Scientist: The site on this peptidoglycan-binding domain-containing protein from Actinomycetes mixes tyrosines, leucines and cysteines with polar side chains and glycines, which offer little but backbone. How does a nanobody satisfy both the greasy and the polar parts?

The target sequence is: MAVSVAMLGSGLLGVATATPASAATPTCDWVGSYAGAWVPMHRGTSTVNCNMVQGTNSPAVQKLQYSMNLCYGENLSLDGDFGPATKAALIRTQRKAGTPADGQYGPNTRTAMYHQAINGGCTRVP

The starting nanobody is: QVQLVESGGGLVQAEGSLRLSCLVSGDVFSLSTVGWYRQAPGKQREFVARILVLGEINYADSVRGRFTISKDNSKKTLYLQMGSLQPEDTAVYYCRLLSLGEYWGQGTQVTVSS

The two are predicted to dock like this:
Amino acid sequence: MAVSVAMLGSGLLGVATATPASAATPTCDWVGSYAGAWVPMHRGTSTVNCNMVQGTNSPAVQKLQYSMNLCYGENLSLDGDFGPATKAALIRTQRKAGTPADGQYGPNTRTAMYHQAINGGCTRVP
Amino acid sequence: QVQLVESGGGLVQAEGSLRLSCLVSGDVFSLSTVGWYRQAPGKQREFVARILVLGEINYADSVRGRFTISKDNSKKTLYLQMGSLQPEDTAVYYCRLLSLGEYWGQGTQVTVSS
Repeated sequence: MAVSVAMLGSGLLGVATATPASAATPTCDWVGSYAGAWVPMHRGTSTVNCNMVQGTNSPAVQKLQYSMNLCYGENLSLDGDFGPATKAALIRTQRKAGTPADGQYGPNTRTAMYHQAINGGCTRVP
Repeated sequence: QVQLVESGGGLVQAEGSLRLSCLVSGDVFSLSTVGWYRQAPGKQREFVARILVLGEINYADSVRGRFTISKDNSKKTLYLQMGSLQPEDTAVYYCRLLSLGEYWGQGTQVTVSS
């Protein structure tokens, strides 16, 4: 973590040193293979350290819906829309997985819940 | 291709029993969530029972205690043992498999006479 690169080389007139915004966890908007499962990810950085909340629509939400149907017995439409039904299903999934049940998918939920395994079945991922 | 074939339906008197079977072709059976649904005339298809791929079993409240779901991975067969049958259990019963895709059987008729 080279603070000297991010914060400080900028003494020039008219250049605001950008205070780094605290690194916001990006939105999961895509799907990738990760540790043997299909997992929500952020396409631009290929990170699985990403979030989804009510009000988003994406292939990542669709994959979350599928994993909850398969692994947790939910009956969601696979529409990729993180609406009230998807949030309610996620709360139930989080309770079963033993993680805070706030209805928001993030890295803690990723590690706690099962996801669709690439070769069939369900598996956890780190 | 995955195909599901239900059998074991028929006519039975109230308080009777039936055992439904669903034979699954294909290699995915043991890695799937499997279950039974039913549709009575004029009603929407409704959940009856399922076995999740992780092993949890769920029942609809209307059948809990009377129906038992089970499976045999070596025979690729899902079962529904139905006891204490009542006229309101009359329906077409469907087998469902969820894995990499969703698959349904053709259904088997169960008719419970009073």

Colleague: We can follow substitutions, comparing each trial with the best design so far, the reference. All structures and binding outcomes here are computed, with no experimental measurement behind them. Numbering runs sequentially along each chain, without an antibody scheme.

Scientist: What does L54I do in the binder's CDR2?

Colleague: It brings a large predicted loss. Leu54 rests against the target's Cys71, Tyr114 and Cys122, whereas the isoleucine variant has no reliable pose. Both are hydrophobic and equal in size, so branching nearer the backbone may spoil the fit.

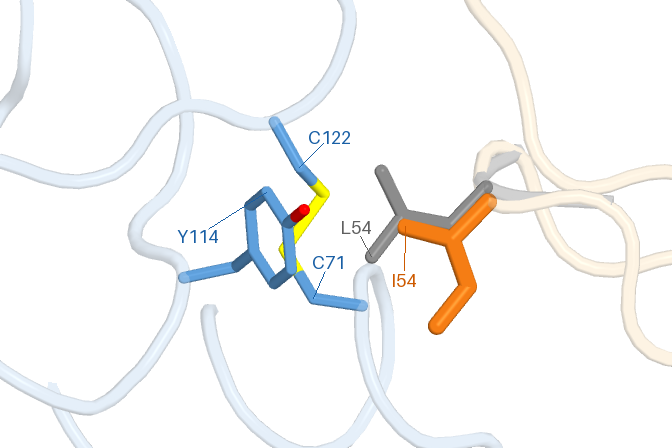
L54I beside target Cys71, Tyr114 and Cys122, with the old side chain gray, the new one orange and target residues blue. Each close-up shows one of several predicted models, with close polar atoms joined by dashes; the text counts only contacts that most of the models share.

Scientist: And L100V, in CDR3?

Colleague: Predicted affinity is essentially unchanged. Leu100 lies against target Gly120, while valine only grazes it, along with Tyr66, Gln116 and Ile118. This position seems less particular about shape, and the reference stays.

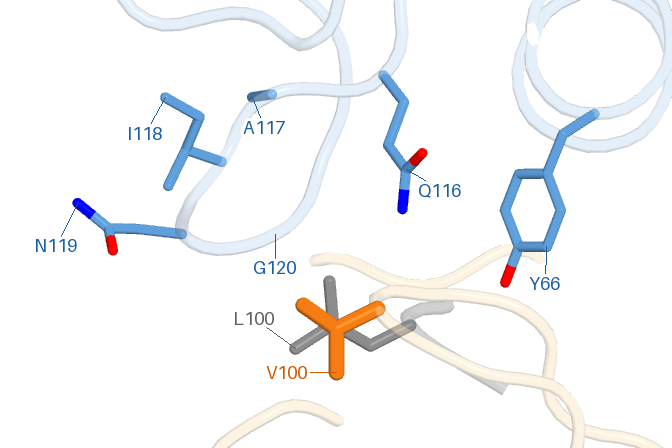
L100V near target Tyr66, Gln116, Ile118 and Gly120.

Scientist: How about L31Y in CDR1 with L98Q in CDR3?

Colleague: The pair comes out far behind in the prediction, with no dependable pose. Leu31 touches target Gly120 and makes a backbone-to-backbone hydrogen bond with Gly121. Leu98 covers target Tyr66, Asn69 and Leu70. A polar glutamine may suit that helical surface poorly, but either substitution could be responsible.

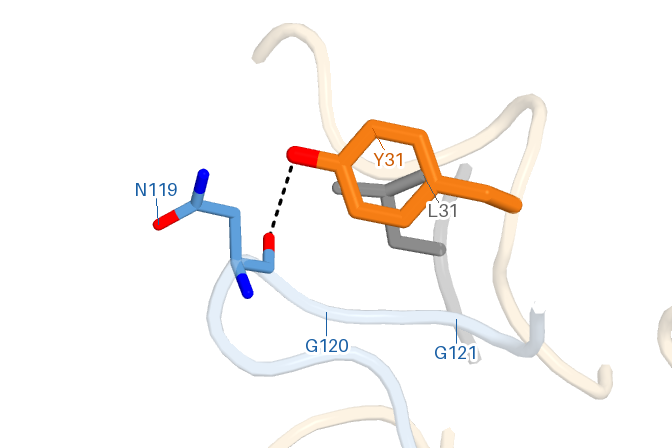
L31Y near target Asn119, Gly120 and Gly121.

Scientist: What about L100T with G101W?

Colleague: They are predicted to destabilize the complex severely, leaving its arrangement uncertain. In the reference, Leu100 meets target Gly120 and the backbone of Gly101 hydrogen-bonds to target Tyr66. Tryptophan could crowd that approach, though threonine's added polarity may also matter.

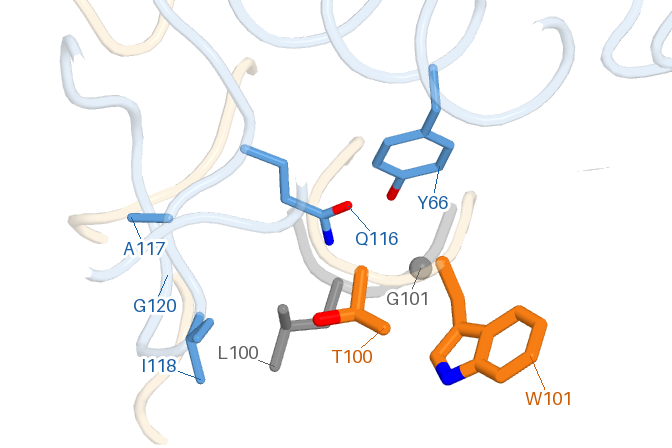
L100T and G101W near target Tyr66, Gln116 and Gly120.

Scientist: Take L54W together with S99V.

Colleague: That is expected to reduce affinity sharply, and no convincing pose emerges. Tryptophan may overfill Leu54's place by the target cysteines. Valine might also strain CDR3, where Ser99's backbone bonds to target Tyr66. The effects cannot be separated.

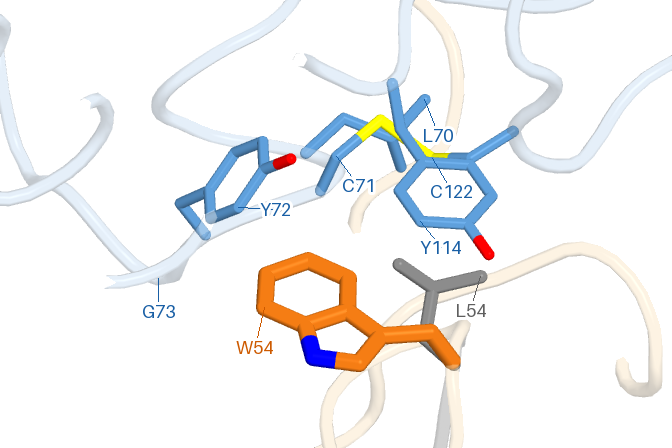
L54W laid onto the reference pose, near target Cys71, Tyr114 and Cys122.

Scientist: What happens with L100E and G101R?

Colleague: A large predicted loss follows, without a trustworthy pose. Two charged side chains replace the leucine beside target Gly120 and the glycine bonded to target Tyr66. Bulk or the cost of burying charge could explain it.

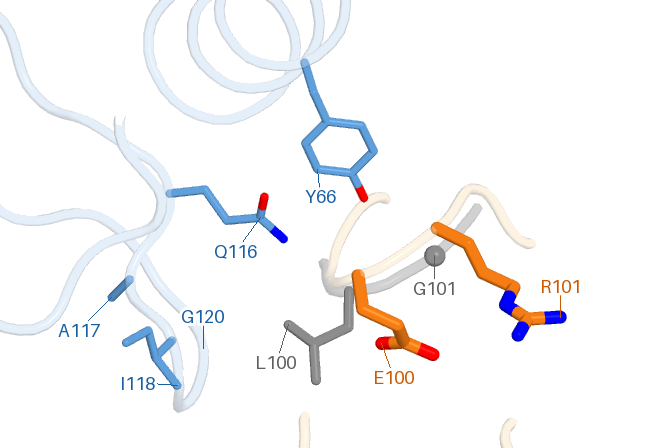
L100E and G101R near target Tyr66, Gln116 and Gly120.

Scientist: And T33K in CDR1, paired with L54Y?

Colleague: This variant falls far behind in the prediction and has no settled placement. Thr33 hydrogen-bonds to the backbone of target Leu70, a short reach that lysine may overshoot. Tyrosine also puts a rigid ring in Leu54's spot, so either could be at fault.

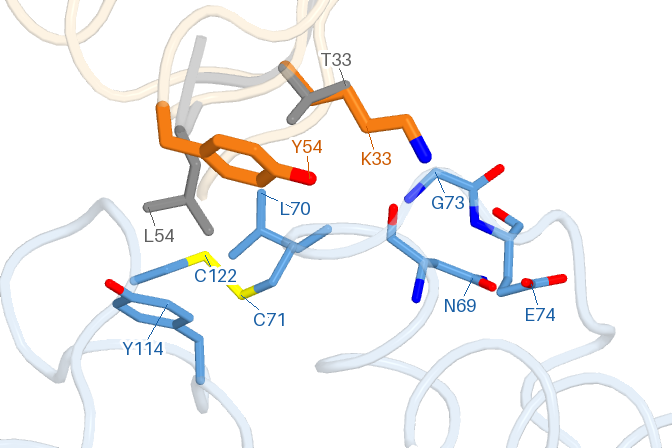
T33K and L54Y laid onto the reference pose, near target Leu70, Cys71, Tyr114 and Cys122.

Scientist: How does R50A in CDR2 fare with L100R?

Colleague: The pair is expected to reduce affinity. Arg50 touches target Gly73 and hydrogen-bonds to its backbone, while alanine keeps no lasting contact. Arg100 only brushes target Tyr66, Gln116 and Ile118. The binder's Thr33 now leans on target Leu70, and its Tyr37 touches and bonds to target Asn75, apparently without compensating.

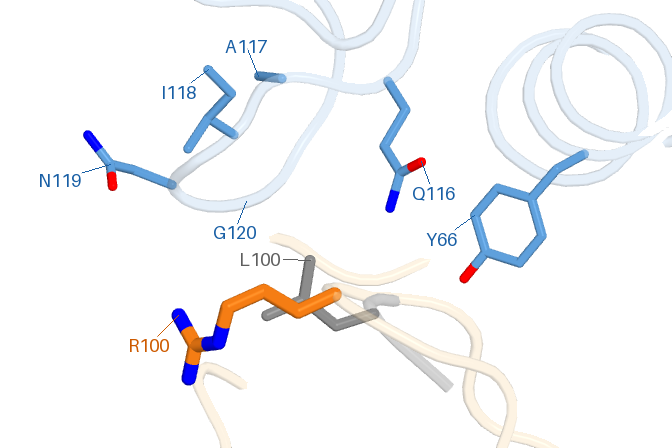
L100R near target Tyr66, Gln116 and Ile118.

Scientist: What about E56P in CDR2 with L100I?

Colleague: That gives a predicted gain and becomes the reference. Proline gives up Glu56's salt bridge with target Lys96, and Ile100 lightly touches target Tyr66, Gln116 and Ile118 through Gly120. Meanwhile, the binder's Arg50 gains a hydrogen bond to target Asn75, and its Val53 meets target Gly121. The loops may sit better, but neither substitution can take sole credit.

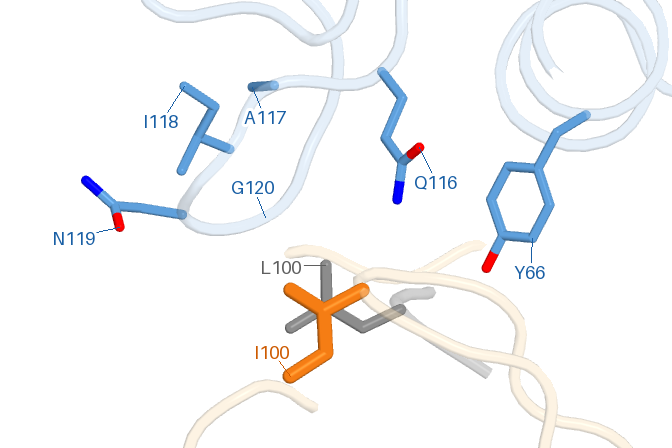
L100I near target Tyr66, Gln116, Ile118, Asn119 and Gly120.

Scientist: What does S99G do from there?

Colleague: It is predicted to stabilize the complex and is carried forward. Like serine in the reference, Gly99 bonds through its backbone to target Tyr66 and Gln116. The binder's Ile100 adds its own backbone hydrogen bond to target Gln116. Glycine probably lets CDR3 bend or approach more favorably.

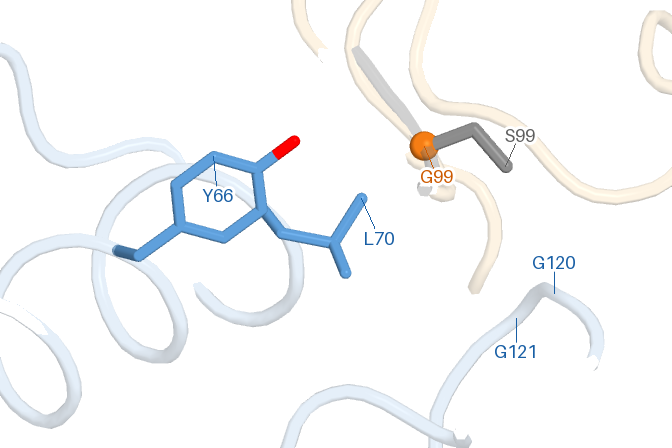
S99G near target Tyr66, Leu70, Gly120 and Gly121.

Scientist: And going back with P56E and G99S?

Colleague: That comes out behind in the prediction. The salt bridge to target Lys96 returns and position 99 keeps its bonds, but Val53 loses target Gly121 and Ile100 loses its bond to target Gln116. An exposed salt bridge competes with water and may be worth little. Pro56 and Gly99 stay.

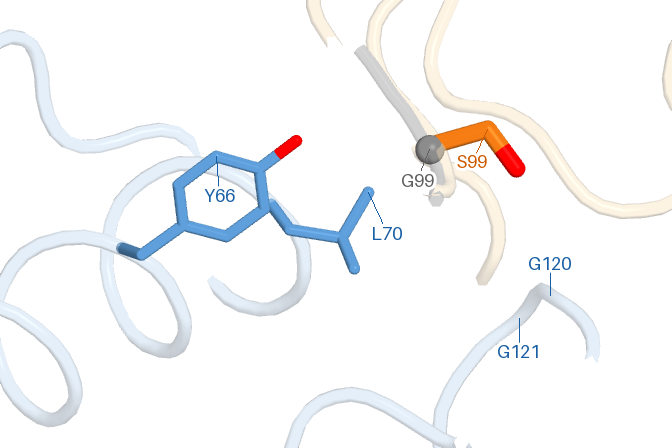
G99S near target Tyr66, Leu70, Gly120 and Gly121.

Scientist: What does R50K do alone?

Colleague: The prediction is about level, so the reference stands. Lysine preserves the hydrogen bonds to target Asn75 and the Gly73 backbone, suggesting that either long donor serves. Arginine's packing against Gly73 goes, as do the binder's Val53 contact with target Gly121 and Ile100 bond to target Gln116.

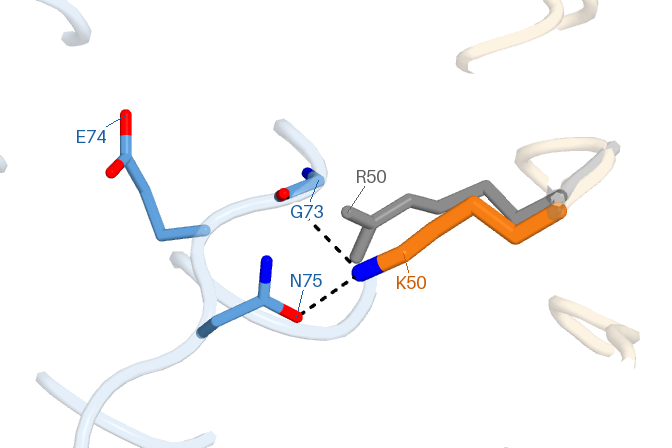
R50K near target Gly73, Glu74 and Asn75.

Scientist: How about L54V?

Colleague: It is expected to reduce affinity greatly, and the pose becomes unreliable. Valine may be too short to span target Cys71, Tyr114 and Cys122. With isoleucine failing too and both aromatics in losing pairs, leucine's particular shape appears to matter.

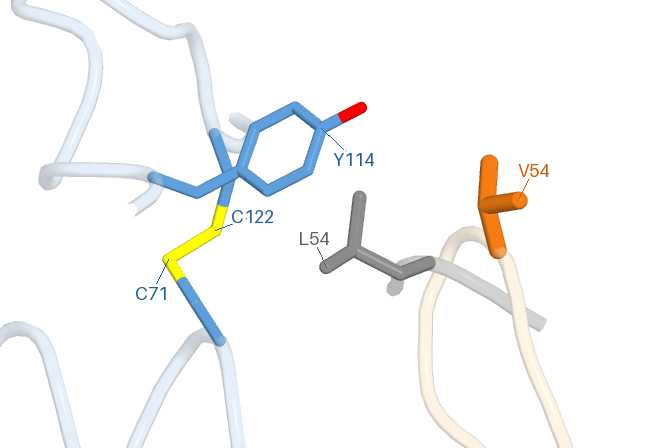
L54V laid onto the reference pose, near target Cys71, Tyr114 and Cys122.

Scientist: And T33F?

Colleague: The predicted loss is large, with no credible pose. Phenylalanine lacks the hydroxyl that threonine can offer target Leu70's backbone, and is much bigger. As a lone substitution, it shows that this position is sensitive, probably to size, bonding or both.

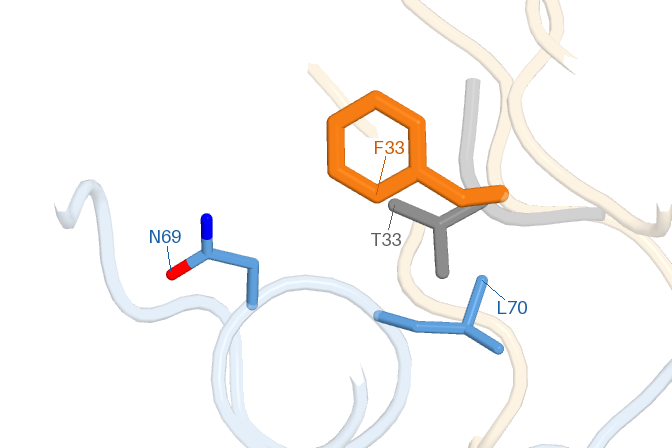
T33F near target Asn69 and Leu70.

Scientist: What comes of L31K with R50K?

Colleague: Together they are expected to enhance affinity, and they form the new reference. Lys31 keeps leucine's contact with target Gly120 and backbone bond with Gly121. Lys50 still bonds to target Gly73 and Asn75, with less packing than arginine. Since R50K alone is neutral, the gain points to Lys31 or the combination, though the contacts do not explain it.

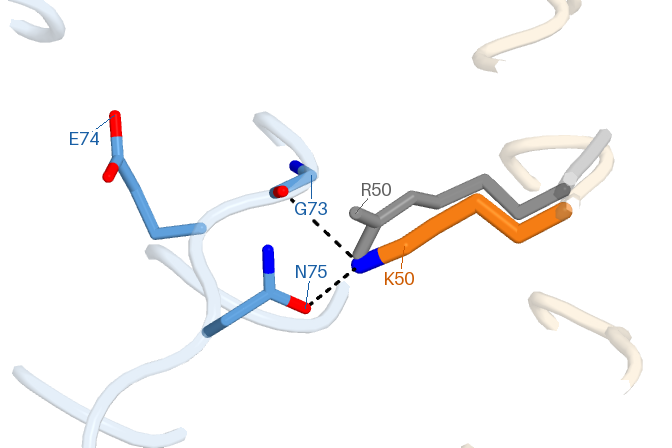
R50K near target Gly73, Glu74 and Asn75.

Scientist: What about G99F with E102W, both in CDR3?

Colleague: They are predicted to destabilize the complex badly, and no pose is well supported. Gly99 bonds to target Tyr66 and Gln116, while Glu102 just skims target Tyr66 and Leu78. Two large rings may obstruct this close backbone approach, though their shares are unknown.

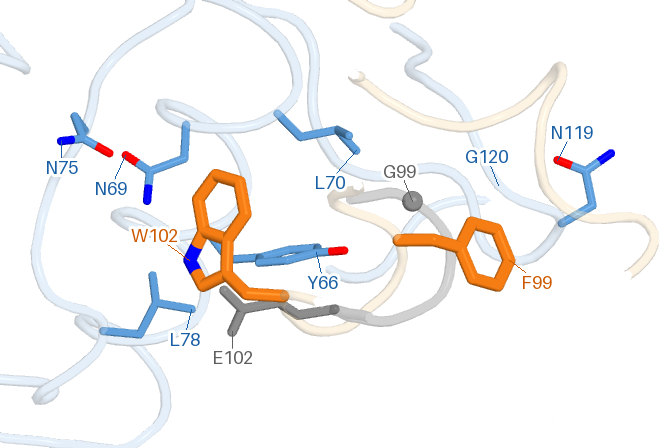
G99F and E102W near target Tyr66, Leu70 and Leu78.

Scientist: And T33W with K50H?

Colleague: They come out far behind in the prediction, with the binding geometry unresolved. Tryptophan may crowd the spot where Thr33 bonds to target Leu70, as phenylalanine might. Histidine could also be too short for Lys50's bonds to target Gly73 and Asn75.

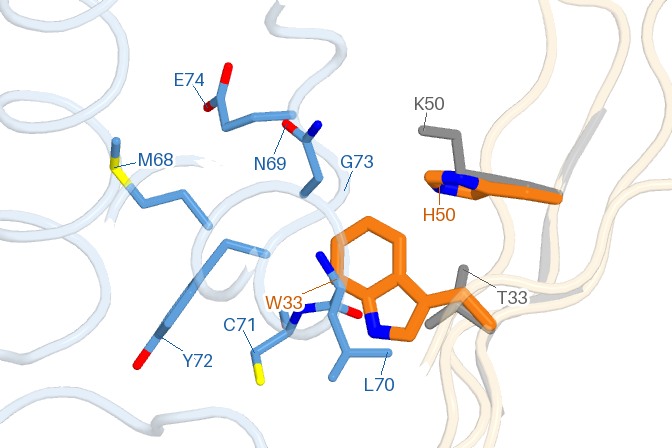
T33W and K50H laid onto the reference pose, near target Leu70 and Gly73.

Scientist: What does S30L do in CDR1?

Colleague: Predicted affinity hardly moves, and Ser30 stays. Neither side chain makes lasting contact with the target, so the added hydrophobic surface seems to find no partner. The binder's Ile100 loses its bond to target Gln116 at no evident cost, which cautions against crediting that bond too heavily.

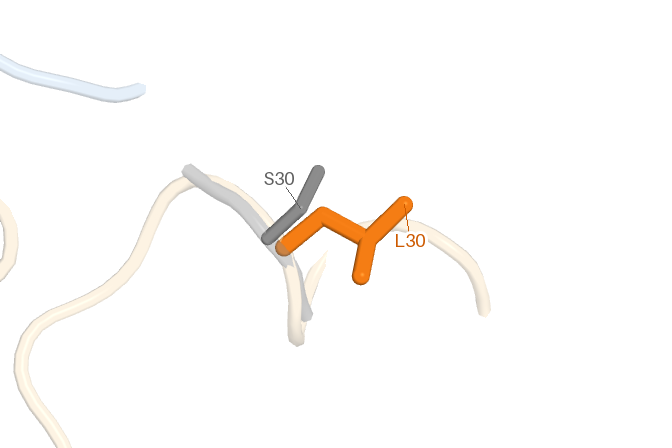
S30L, with no target residue close enough to be drawn.

Scientist: Which design is best overall?

Colleague: The one carrying L31K, R50K, E56P, S99G and L100I. It comes out far ahead of the start in the prediction, with a confidently modelled interface.

Its sequence is: QVQLVESGGGLVQAEGSLRLSCLVSGDVFSKSTVGWYRQAPGKQREFVAKILVLGPINYADSVRGRFTISKDNSKKTLYLQMGSLQPEDTAVYYCRLLGIGEYWGQGTQVTVSS

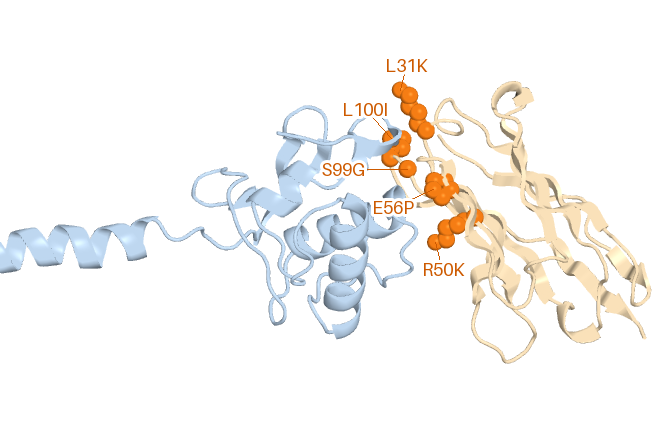
The whole final complex, with the target pale blue, the binder pale orange and side chains that differ from the start as orange spheres.

Scientist: So what does this target want from a binder?

Colleague: The predictions favor well-fitted aliphatic side chains and hydrogen bonds involving backbone. In CDR2, that means Leu54 against target Cys71, Tyr114 and Cys122, supported by Leu52 at target Tyr72 and Gly73 and Val53 at target Leu70 and Gly121. Position 50 suits lysine or arginine, reaching target Gly73 and Asn75. Pro56 fits even at the cost of a salt bridge.

In CDR1, they favor small, polar Thr33 at target Leu70's backbone, and Lys31, alongside Lys50, bonding through its backbone to target Gly121. In CDR3, Leu98 covers the target helix, while Gly99 and Gly101 bring the backbone to target Tyr66. Position 100, by target Gln116, accepts leucine, valine or isoleucine.

They argue against isoleucine or valine at 54 and phenylalanine at 33. On the weaker evidence of paired substitutions, they also discourage aromatics at 54, long or bulky residues at 33, short ones at 50, and bulk or charge at 99 through 101.